# A nanobody on the helical face of a PHP-domain protein

The surface we are looking at is made of two helical stretches and an adjoining loop, with hydrophobic side chains lying among charged ones. It belongs to our target, a polymerase/histidinol phosphatase (PHP) N-terminal domain-containing protein from Gemmataceae, and a 112-residue nanobody covers it. Every structure here is predicted, and every outcome comes from comparing computed interfaces rather than from measurement.

Here is the target: MKFDLHLHTSRHSPDSIMHPHELVRRAVEVGLDGIVITEHDYQWPDDELEELRALAPELVILSGIEVSGRDGDLLVYGATDATKLRRGMYWVDLCREAHAQGAATIAAHPNRWGQQFEGIYLSKHPELDGIEMLSNNMDDDLRRRAKDLRERYPQFACLGNSDGHEPEVVGIGFTEFQIPIRNNADLVRAIQGRFCEPKTRNRRATRC

And here is the starting nanobody: EVQLVESGGGLVQAGGSLRLSCVASGISVRNSVLAWYRQPPGNERDWVATIHKENLSYADSVKGRFTVSRDNAKNTLYLQMNSLEPEDTATYYCWDFFEDIWGQGTLVTVSS

Predicted complex (target, then binder):
């Protein structure tokens, strides 16, 4: 199944110009099997997602959160109470809270904006489940450094996403899951079990 | 040219019923994903119901009271509204997902 798991909409992310309806339309057009909406510091409630699910019943639509952490941005999937995942928290505390809720934790675009990812990881030991290997906001240098991290830390789950803020980039990077994903519990199991492979549309996939 | 035209709105007493129509031109309601939205006075548009093939979906606030349907021969979308309450007062819009086209709306006023 092909998923884009890093997406922002104009409804809840101030820097996005992509209406939620445009996101759903574009995801169907590019042939995704699922999307996960990950607003800045906000997780869509499941009843709000019903509007979008009604538009495209064959598209799996889930929500997660991109937390503006002290160490960097953290993608959290499967949180049951995202209000406990507050902006400005350190990754060690965010990961502990997310895991207490049965959620998975992914470092968004590692090393972006001068982040010293490996220094943080080795000194603070955040319980990360994995890293984002590629997105529209990762240039060739960041993608190469993420590949090096994956080789050095083969235990990481590796995701491919778009970090989409506009319709044109939806699904330009995606994750191919080797198991069926129907809900957040399936998604967490797939990430933590390493049943994921990052890919680009019409490009050679980066191995996870 | 795609157009959607709503009709059937009006004033109705609480507990009453009303049926809205949305006549489509330039698209086929059979092959479309069509929805009803409503905008209460001074508020944002809220989703009401969607029809996609055999799938009927409803907002929690209208489940069991409202029914969406279509007539492919008349190229028309319907919203049957039963057990109406004052909080159902709004302008009702039909919308086509693929073309991203709204109708002009029809006003429903539910008096207590």
């Amino acid at each position: 199944m092909k998923f884009d798991l890093h997406l922002h909409t104009s409804r809840h992310s101030p820097d996005s110009i992509m209406h939620p309806h445009e996101l759903v339309r574009r995801a169907v057009e590019v042939g995704l099997d699922g999307i996960v909406i990950t607003e800045h510091d906000y997780q869509w409630p499941d009843d709000e997602l019903e509007e979008l699910r009604a538009l495209a019943p064959e598209l799996v639509i889930l929500s997660g959160i991109e937390v503006s952490g002290r160490d960097g941005d953290l993608l959290v999937y499967g949180a049951t109470d995202a209000t406990k995942l507050r902006r400005g928290m350190y990754w060690v505390d965010l990961c502990r809270e997310a895991h207490a809720q049965g959620a998975a934790t992914i470092a968004a675009h590692p090393n972006r904006w001068g982040q010293q990812f490996e220094g943080i990881y080795l000194s603070k030991h955040p319980e990360l489940d994995g890293i984002e290997m590629l997105s529209n906001n990762m240039d060739d240098d960041l993608r190469r450094r993420a590949k090096d991290l994956r080789e050095r830390y083969p235990q990481f789950a590796c995701l491919g996403n778009s970090d989409g803020h506009e319709p044109e980039v939806v699904g330009i990077g995606f994750t191919e899951f080797q198991i069926p994903i129907r809900n957040n519990a399936d998604l967490v199991r797939a990430i933590q079990g390493r049943f994921c492979e990052p890919k680009t549309r019409n490009r050679r996939a980066t191995r996870c | 040219e795609v157009q959607l035209v709503e009709s059937g709105g009006g004033l109705v007493q609480a507990g009453g019923s009303l049926r809205l129509s949305c006549v489509a031109s330039g698209i086929s309601v059979r092959n479309s994903v069509l929805a009803w939205y409503r905008q209460p006075p001074g508020n944002e548009r809220d989703w009401v119901a969607t029809i996609h093939k055999e799938n009927l979906s409803y907002a929690d606030s209208v489940k069991g009271r409202f029914t969406v349907s279509r007539d492919n021969a008349k190229n028309t979308l319907y919203l049957q509204m039963n057990s109406l309450e004052p909080e159902d007062t709004a302008t009702y819009y039909c919308w086509d997902f693929f073309e991203d086209i709204w109708g002009q709306g029809t006003l429903v006023t539910v008096s207590s």

Numbering runs sequentially along each chain, without an antibody scheme. Each round makes one or more swaps in the parent sequence, meaning the best design so far.

At the outset, the binder's Val33, Trp95 and Phe97 gather around target Leu55, and its Asp100 forms a salt bridge with target Arg25. The framework takes part too: Tyr37 hydrogen-bonds to target His21 and Glu51, and Trp47 rests against target Glu50, Glu51 and Ala54.

## Round 1: V33F

We begin with V33F, and its predicted consequence is that binding worsens. Binder Val33, in CDR1, sits against target Leu55. Phenylalanine is also hydrophobic, but with it the nanobody has no reliable placement on the target. The ring may need more room than this spot offers. We keep valine.

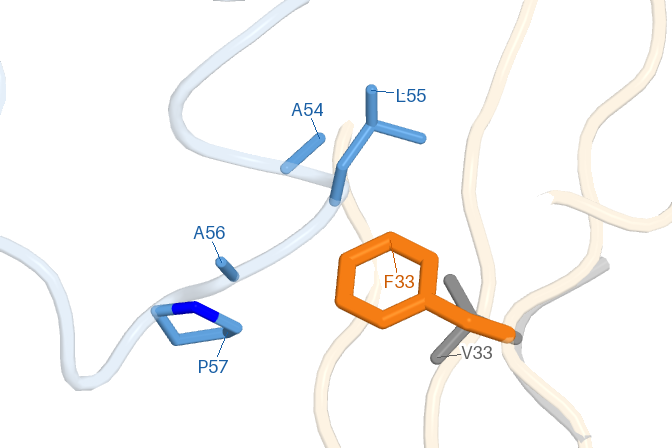
V33F overlaid on the parent's pose near target Ala54, Leu55, Ala56 and Pro57, with the old side chain gray, the new one orange and target residues blue. The close-ups each come from a single predicted structure, whose polar contacts are dashed; a bond that most other predictions lack is treated as absent in the text.

## Round 2: V33W

If we engineer V33W into the binder, the target is expected to find it a looser partner. Tryptophan puts a still larger ring where valine meets target Leu55, and the binding arrangement becomes uncertain. Crowding is again a reasonable inference, and the parent sequence stands.

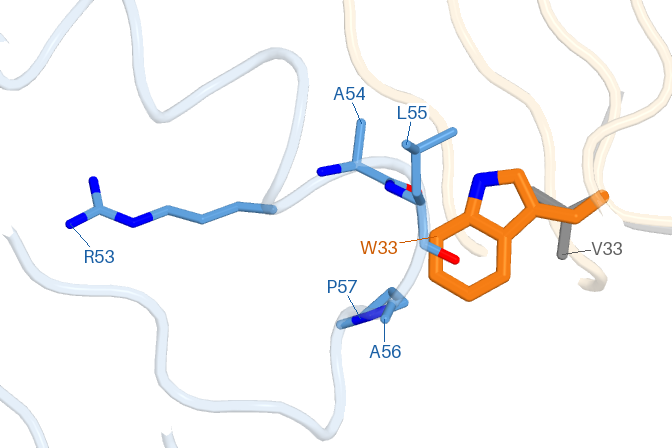
V33W overlaid on the parent's pose, beside target Arg53 through Pro57.

## Round 3: W95R

The W95R variant seems, in the prediction, to bind less strongly than the parent sequence. Binder Trp95, in CDR3, touches target His21 and Leu55, spanning both helical stretches. With arginine, no dependable complex emerges. A flexible, charged side chain is probably a poor substitute for a broad aromatic surface beside leucine, so tryptophan stays.

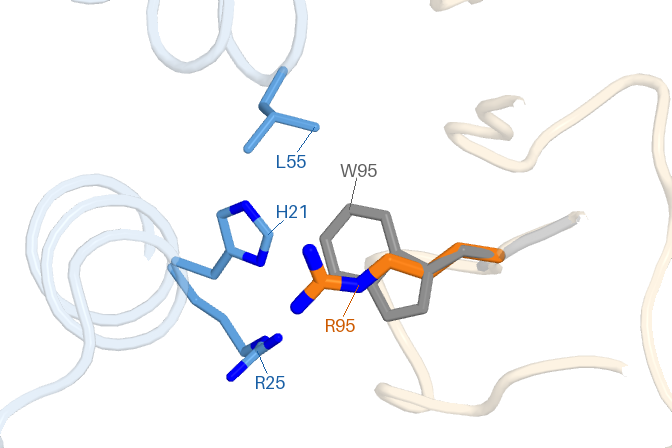
W95R overlaid on the parent's pose, with target His21, Arg25 and Leu55.

## Round 4: F97E

The model suggests that F97E leaves affinity lower than before. Binder Phe97, also in CDR3, lies against target Val24, Arg25 and Leu55, while its backbone hydrogen-bonds to Arg25. You might imagine glutamate pairing with that arginine, but the variant finds no convincing fit. Presumably the charge cannot make up for the ring's nonpolar packing. We keep phenylalanine.

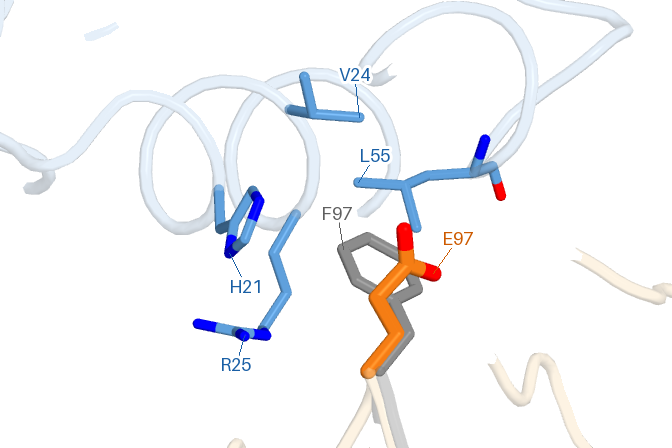
F97E overlaid on the parent's pose, among target His21, Val24, Arg25 and Leu55.

## Round 5: V33L

When V33L is modeled, the complex is destabilized. Leucine adds just one carbon and shifts the branch point, yet valine's contact with target Leu55 gives way to an uncertain placement. Three larger hydrophobic residues have now fared worse, which suggests that size and shape matter at binder position 33. Valine remains.

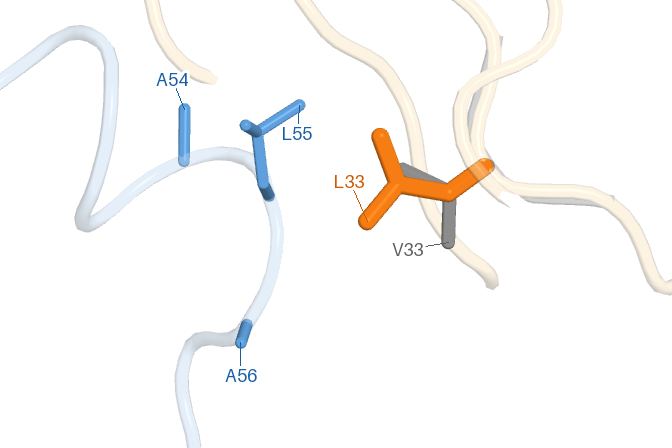
V33L overlaid on the parent's pose, next to target Ala54, Leu55 and Ala56.

## Round 6: L34I/H52D/L56I/E99Q

As for L34I/H52D/L56I/E99Q, the nanobody ends up with worse predicted binding. Of these binder residues, only His52 in CDR2 has a steady contact, against target Pro57. Leu34 in CDR1, Leu56 in CDR2 and Glu99 in CDR3 have none. The variant cannot be placed with confidence. Aspartate may be uncomfortable beside a nonpolar proline, but we cannot separate the four swaps, and none is kept.

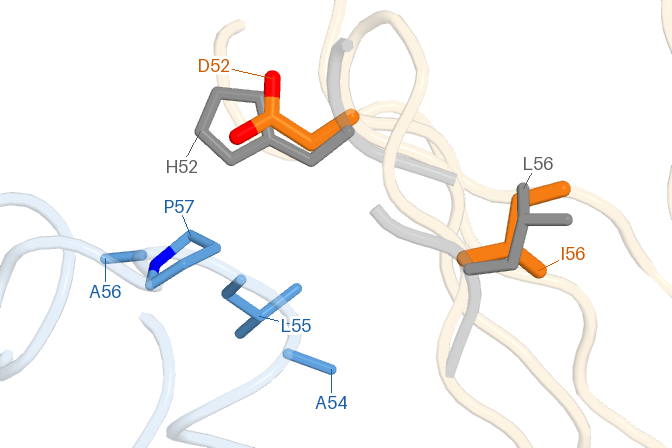
H52D and L56I overlaid on the parent's pose, with target Ala54 through Pro57.

## Round 7: T50R

Next comes T50R, and computed binding worsens. Binder Thr50, in CDR2, rests on target Ala54, one small side chain against another. Arginine leaves the complex poorly defined, perhaps because a long, charged residue is hard to accommodate against a methyl group. Threonine stays.

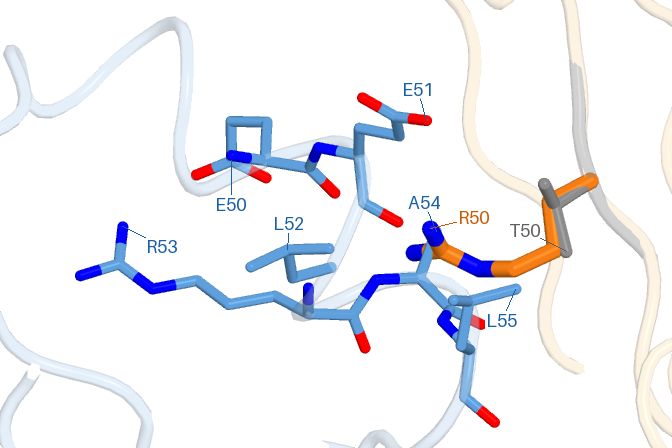
T50R overlaid on the parent's pose, alongside target Glu50 through Leu55.

## Round 8: F98Y

Put F98Y into the binder, and the target is predicted to find it a tighter partner. This CDR3 position only grazes target Arg25, both before and after. Tyrosine keeps the ring and adds a hydroxyl, but no new contact explains the gain. Tyr98 enters the parent sequence.

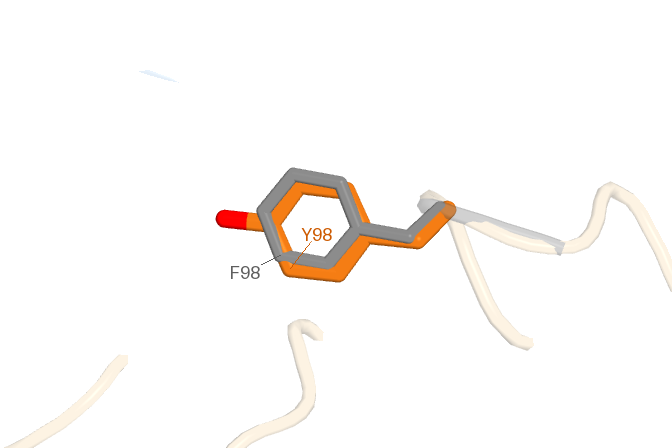
F98Y, with no target residue close enough to be drawn.

## Round 9: N31T

It seems from the model that the N31T variant binds far less strongly than the new parent sequence. Binder Asn31, in CDR1, has no lasting contact with the target, yet threonine leaves the docking uncertain. The contacts do not account for this, though a side chain branched close to the backbone might reshape the loop. We keep asparagine.

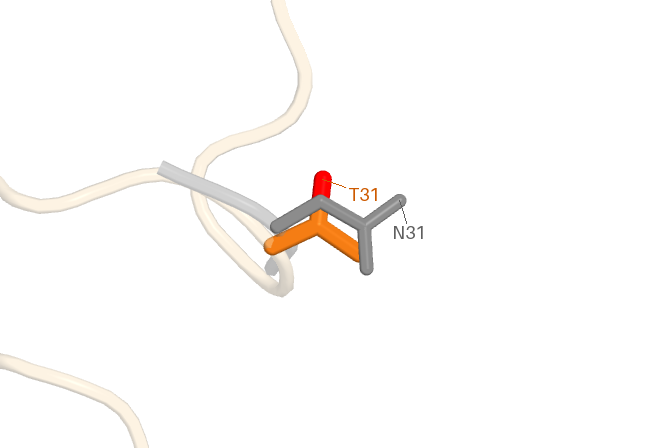
N31T, with no target residue near enough to appear.

## Round 10: H52Y/S57G/F97D/D100E

The model puts affinity after H52Y/S57G/F97D/D100E far lower than before. In the parent sequence, CDR2 residues His52 and Ser57 touch target Pro57 and Ala54, respectively. In CDR3, Phe97 covers target Val24, Arg25 and Leu55, and Asp100 leans on Arg25. With all four changed, no trustworthy arrangement remains. Trading the Phe97 ring for an acid echoes round 4, but any of these swaps could contribute. All are dropped.

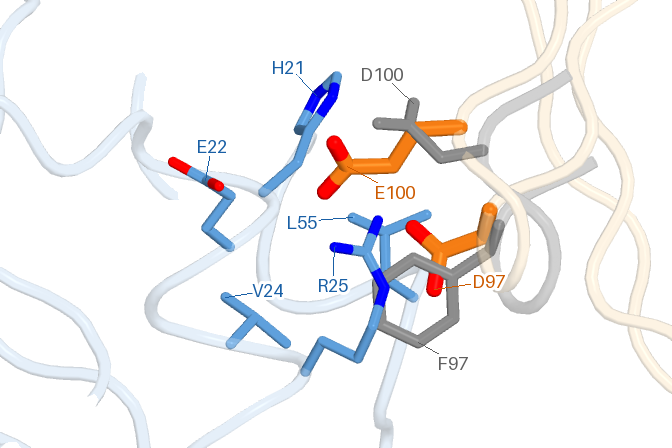
F97D and D100E overlaid on the parent's pose, with target His21, Glu22, Val24, Arg25 and Leu55.

## Round 11: D100W

When we model D100W, the complex is greatly destabilized. Binder Asp100 lies against target Arg25, although the starting salt bridge is not seen in this parent sequence. With tryptophan, the nanobody's position is unresolved. A small acid plausibly suits the positive arginine better than a bulky neutral ring does. Aspartate stays.

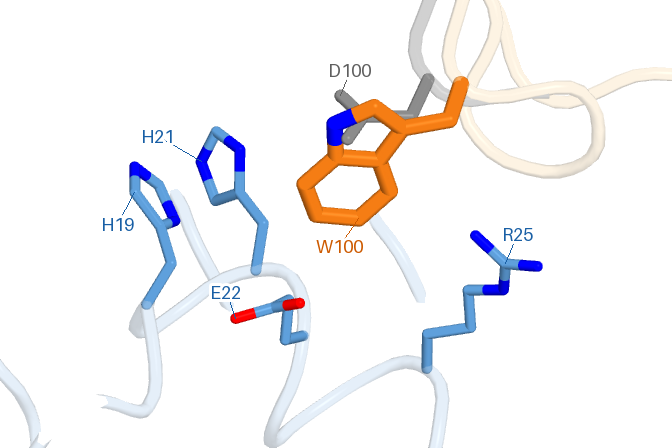
D100W with target His19, His21, Glu22 and Arg25.

## Round 12: H52N/K53G/N55D/Y98W

As for H52N/K53G/N55D/Y98W, the nanobody ends up binding far better in the prediction. In CDR2, where His52 rests on target Pro57, Asn52 instead hydrogen-bonds to the backbone of target Ala54 and Leu55. An amide suits such a place, because the end of a helix offers backbone groups without helical partners. Binder position 53 still has no steady contact, and position 55 still just brushes target Pro57.

In CDR3, Trp98 settles against target Arg25 and Val28, where tyrosine only skims the arginine. Its larger ring offers more surface to both side chains. Meanwhile, binder Trp47 loses its contact with target Ala54. Asn52 and Trp98 are the likeliest contributors, but neither is tested alone. All four swaps go forward.

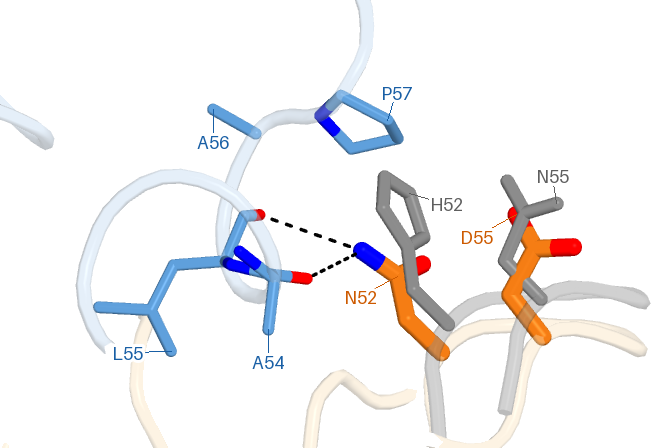
H52N and N55D beside target Ala54, Leu55, Ala56 and Pro57.

## Round 13: F97Y

Now it is the turn of F97Y, and predicted binding worsens sharply. Binder Tyr97 keeps the backbone hydrogen bond to target Arg25 and still touches Arg25 and Leu55, but it loses Val24. Elsewhere, binder Asn52 loses its hydrogen bond to the target's Leu55 backbone, and binder Trp98 comes away from target Arg25 and Val28. The hydroxyl may fit badly in this nonpolar spot and shift the surrounding interface. We keep phenylalanine.

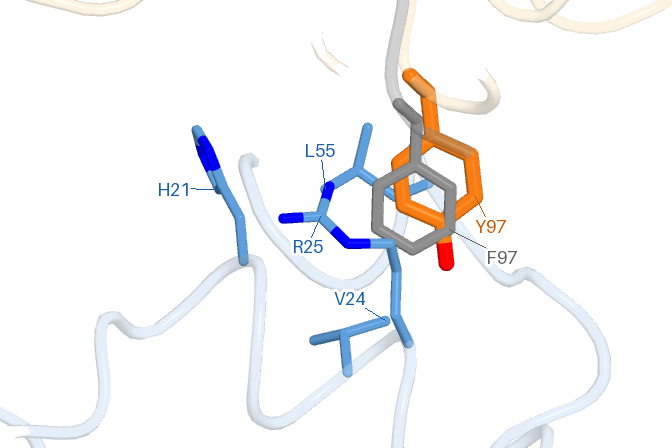
F97Y among target His21, Val24, Arg25 and Leu55.

## Round 14: V33L/T50Y/D55E/F97S

If we build in V33L/T50Y/D55E/F97S, the target is expected to find a far looser partner. Beforehand, binder Val33 and Phe97 share target Leu55, binder Thr50 meets target Ala54, and binder Asp55 lightly touches target Pro57. Afterward, there is no clear binding mode. V33L has already fared worse alone, Tyr50 adds bulk and Ser97 removes a ring, so several causes are plausible. The parent sequence is unchanged.

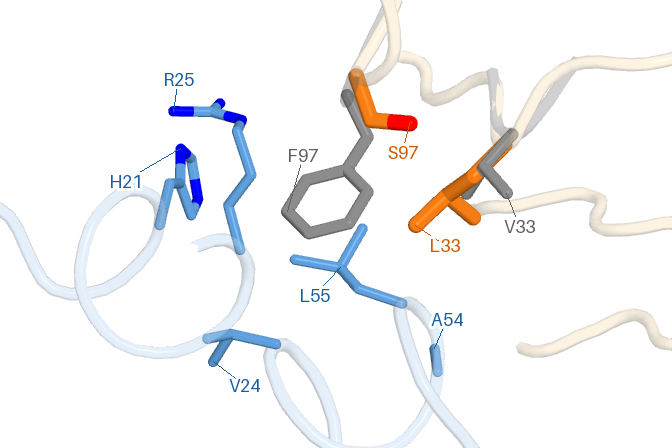
F97S and V33L overlaid on the parent's pose, with target His21, Val24, Arg25, Ala54 and Leu55.

## Round 15: R30S

The R30S variant appears, as modeled, to bind far more strongly than the parent sequence. Neither arginine nor serine at this CDR1 position keeps a steady contact with the target, so the contacts leave the gain unexplained. Removing a long, positive side chain could act through loop shape or overall charge, but that is conjecture. Ser30 is kept.

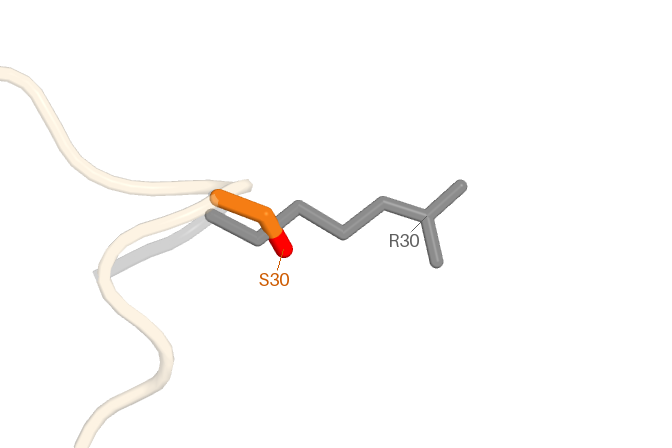
R30S, with no target residue within drawing range.

## What this target wants from a binder

The best design overall comes from round 15. It carries R30S/H52N/K53G/N55D/F98W relative to the start, with far better predicted binding and a confidently modeled interface.

Here is its sequence: EVQLVESGGGLVQAGGSLRLSCVASGISVSNSVLAWYRQPPGNERDWVATINGEDLSYADSVKGRFTVSRDNAKNTLYLQMNSLEPEDTATYYCWDFWEDIWGQGTLVTVSS

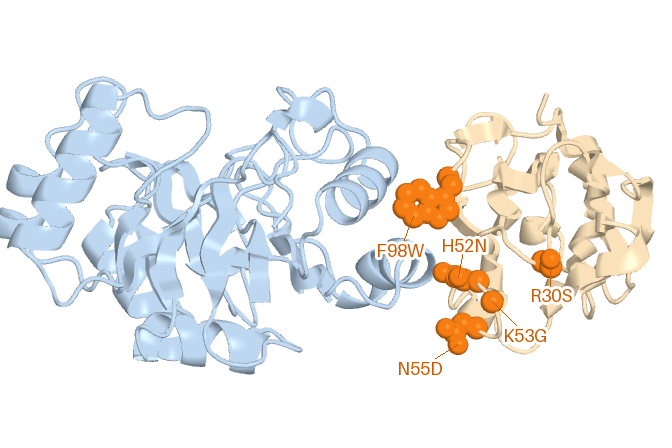
The whole final complex, with the target pale blue, the binder pale orange and side chains that differ from the start as orange spheres.

The predictions favor a closely fitted hydrophobic center around target Leu55: a compact valine at binder position 33, tryptophan at 95 and phenylalanine at 97, with a small threonine at 50 against target Ala54. Binder Tyr37 and Trp47 add framework contacts around target Glu51, though neither is varied here. Also untested is binder Asp60, which stays near the like-charged target Asp47.

Around that center, the favored design has an amide at 52 to hydrogen-bond with the target's backbone, a large aromatic at 98 against target Arg25 and Val28, and aspartate at 100, which forms a salt bridge with Arg25 in the final complex. Away from direct contact, the predictions prefer binder Ser30 to arginine and Asn31 to threonine.

They argue against extra bulk at 33, arginine at 50 or 95, tryptophan at 100, and added polarity at 97, even a single hydroxyl.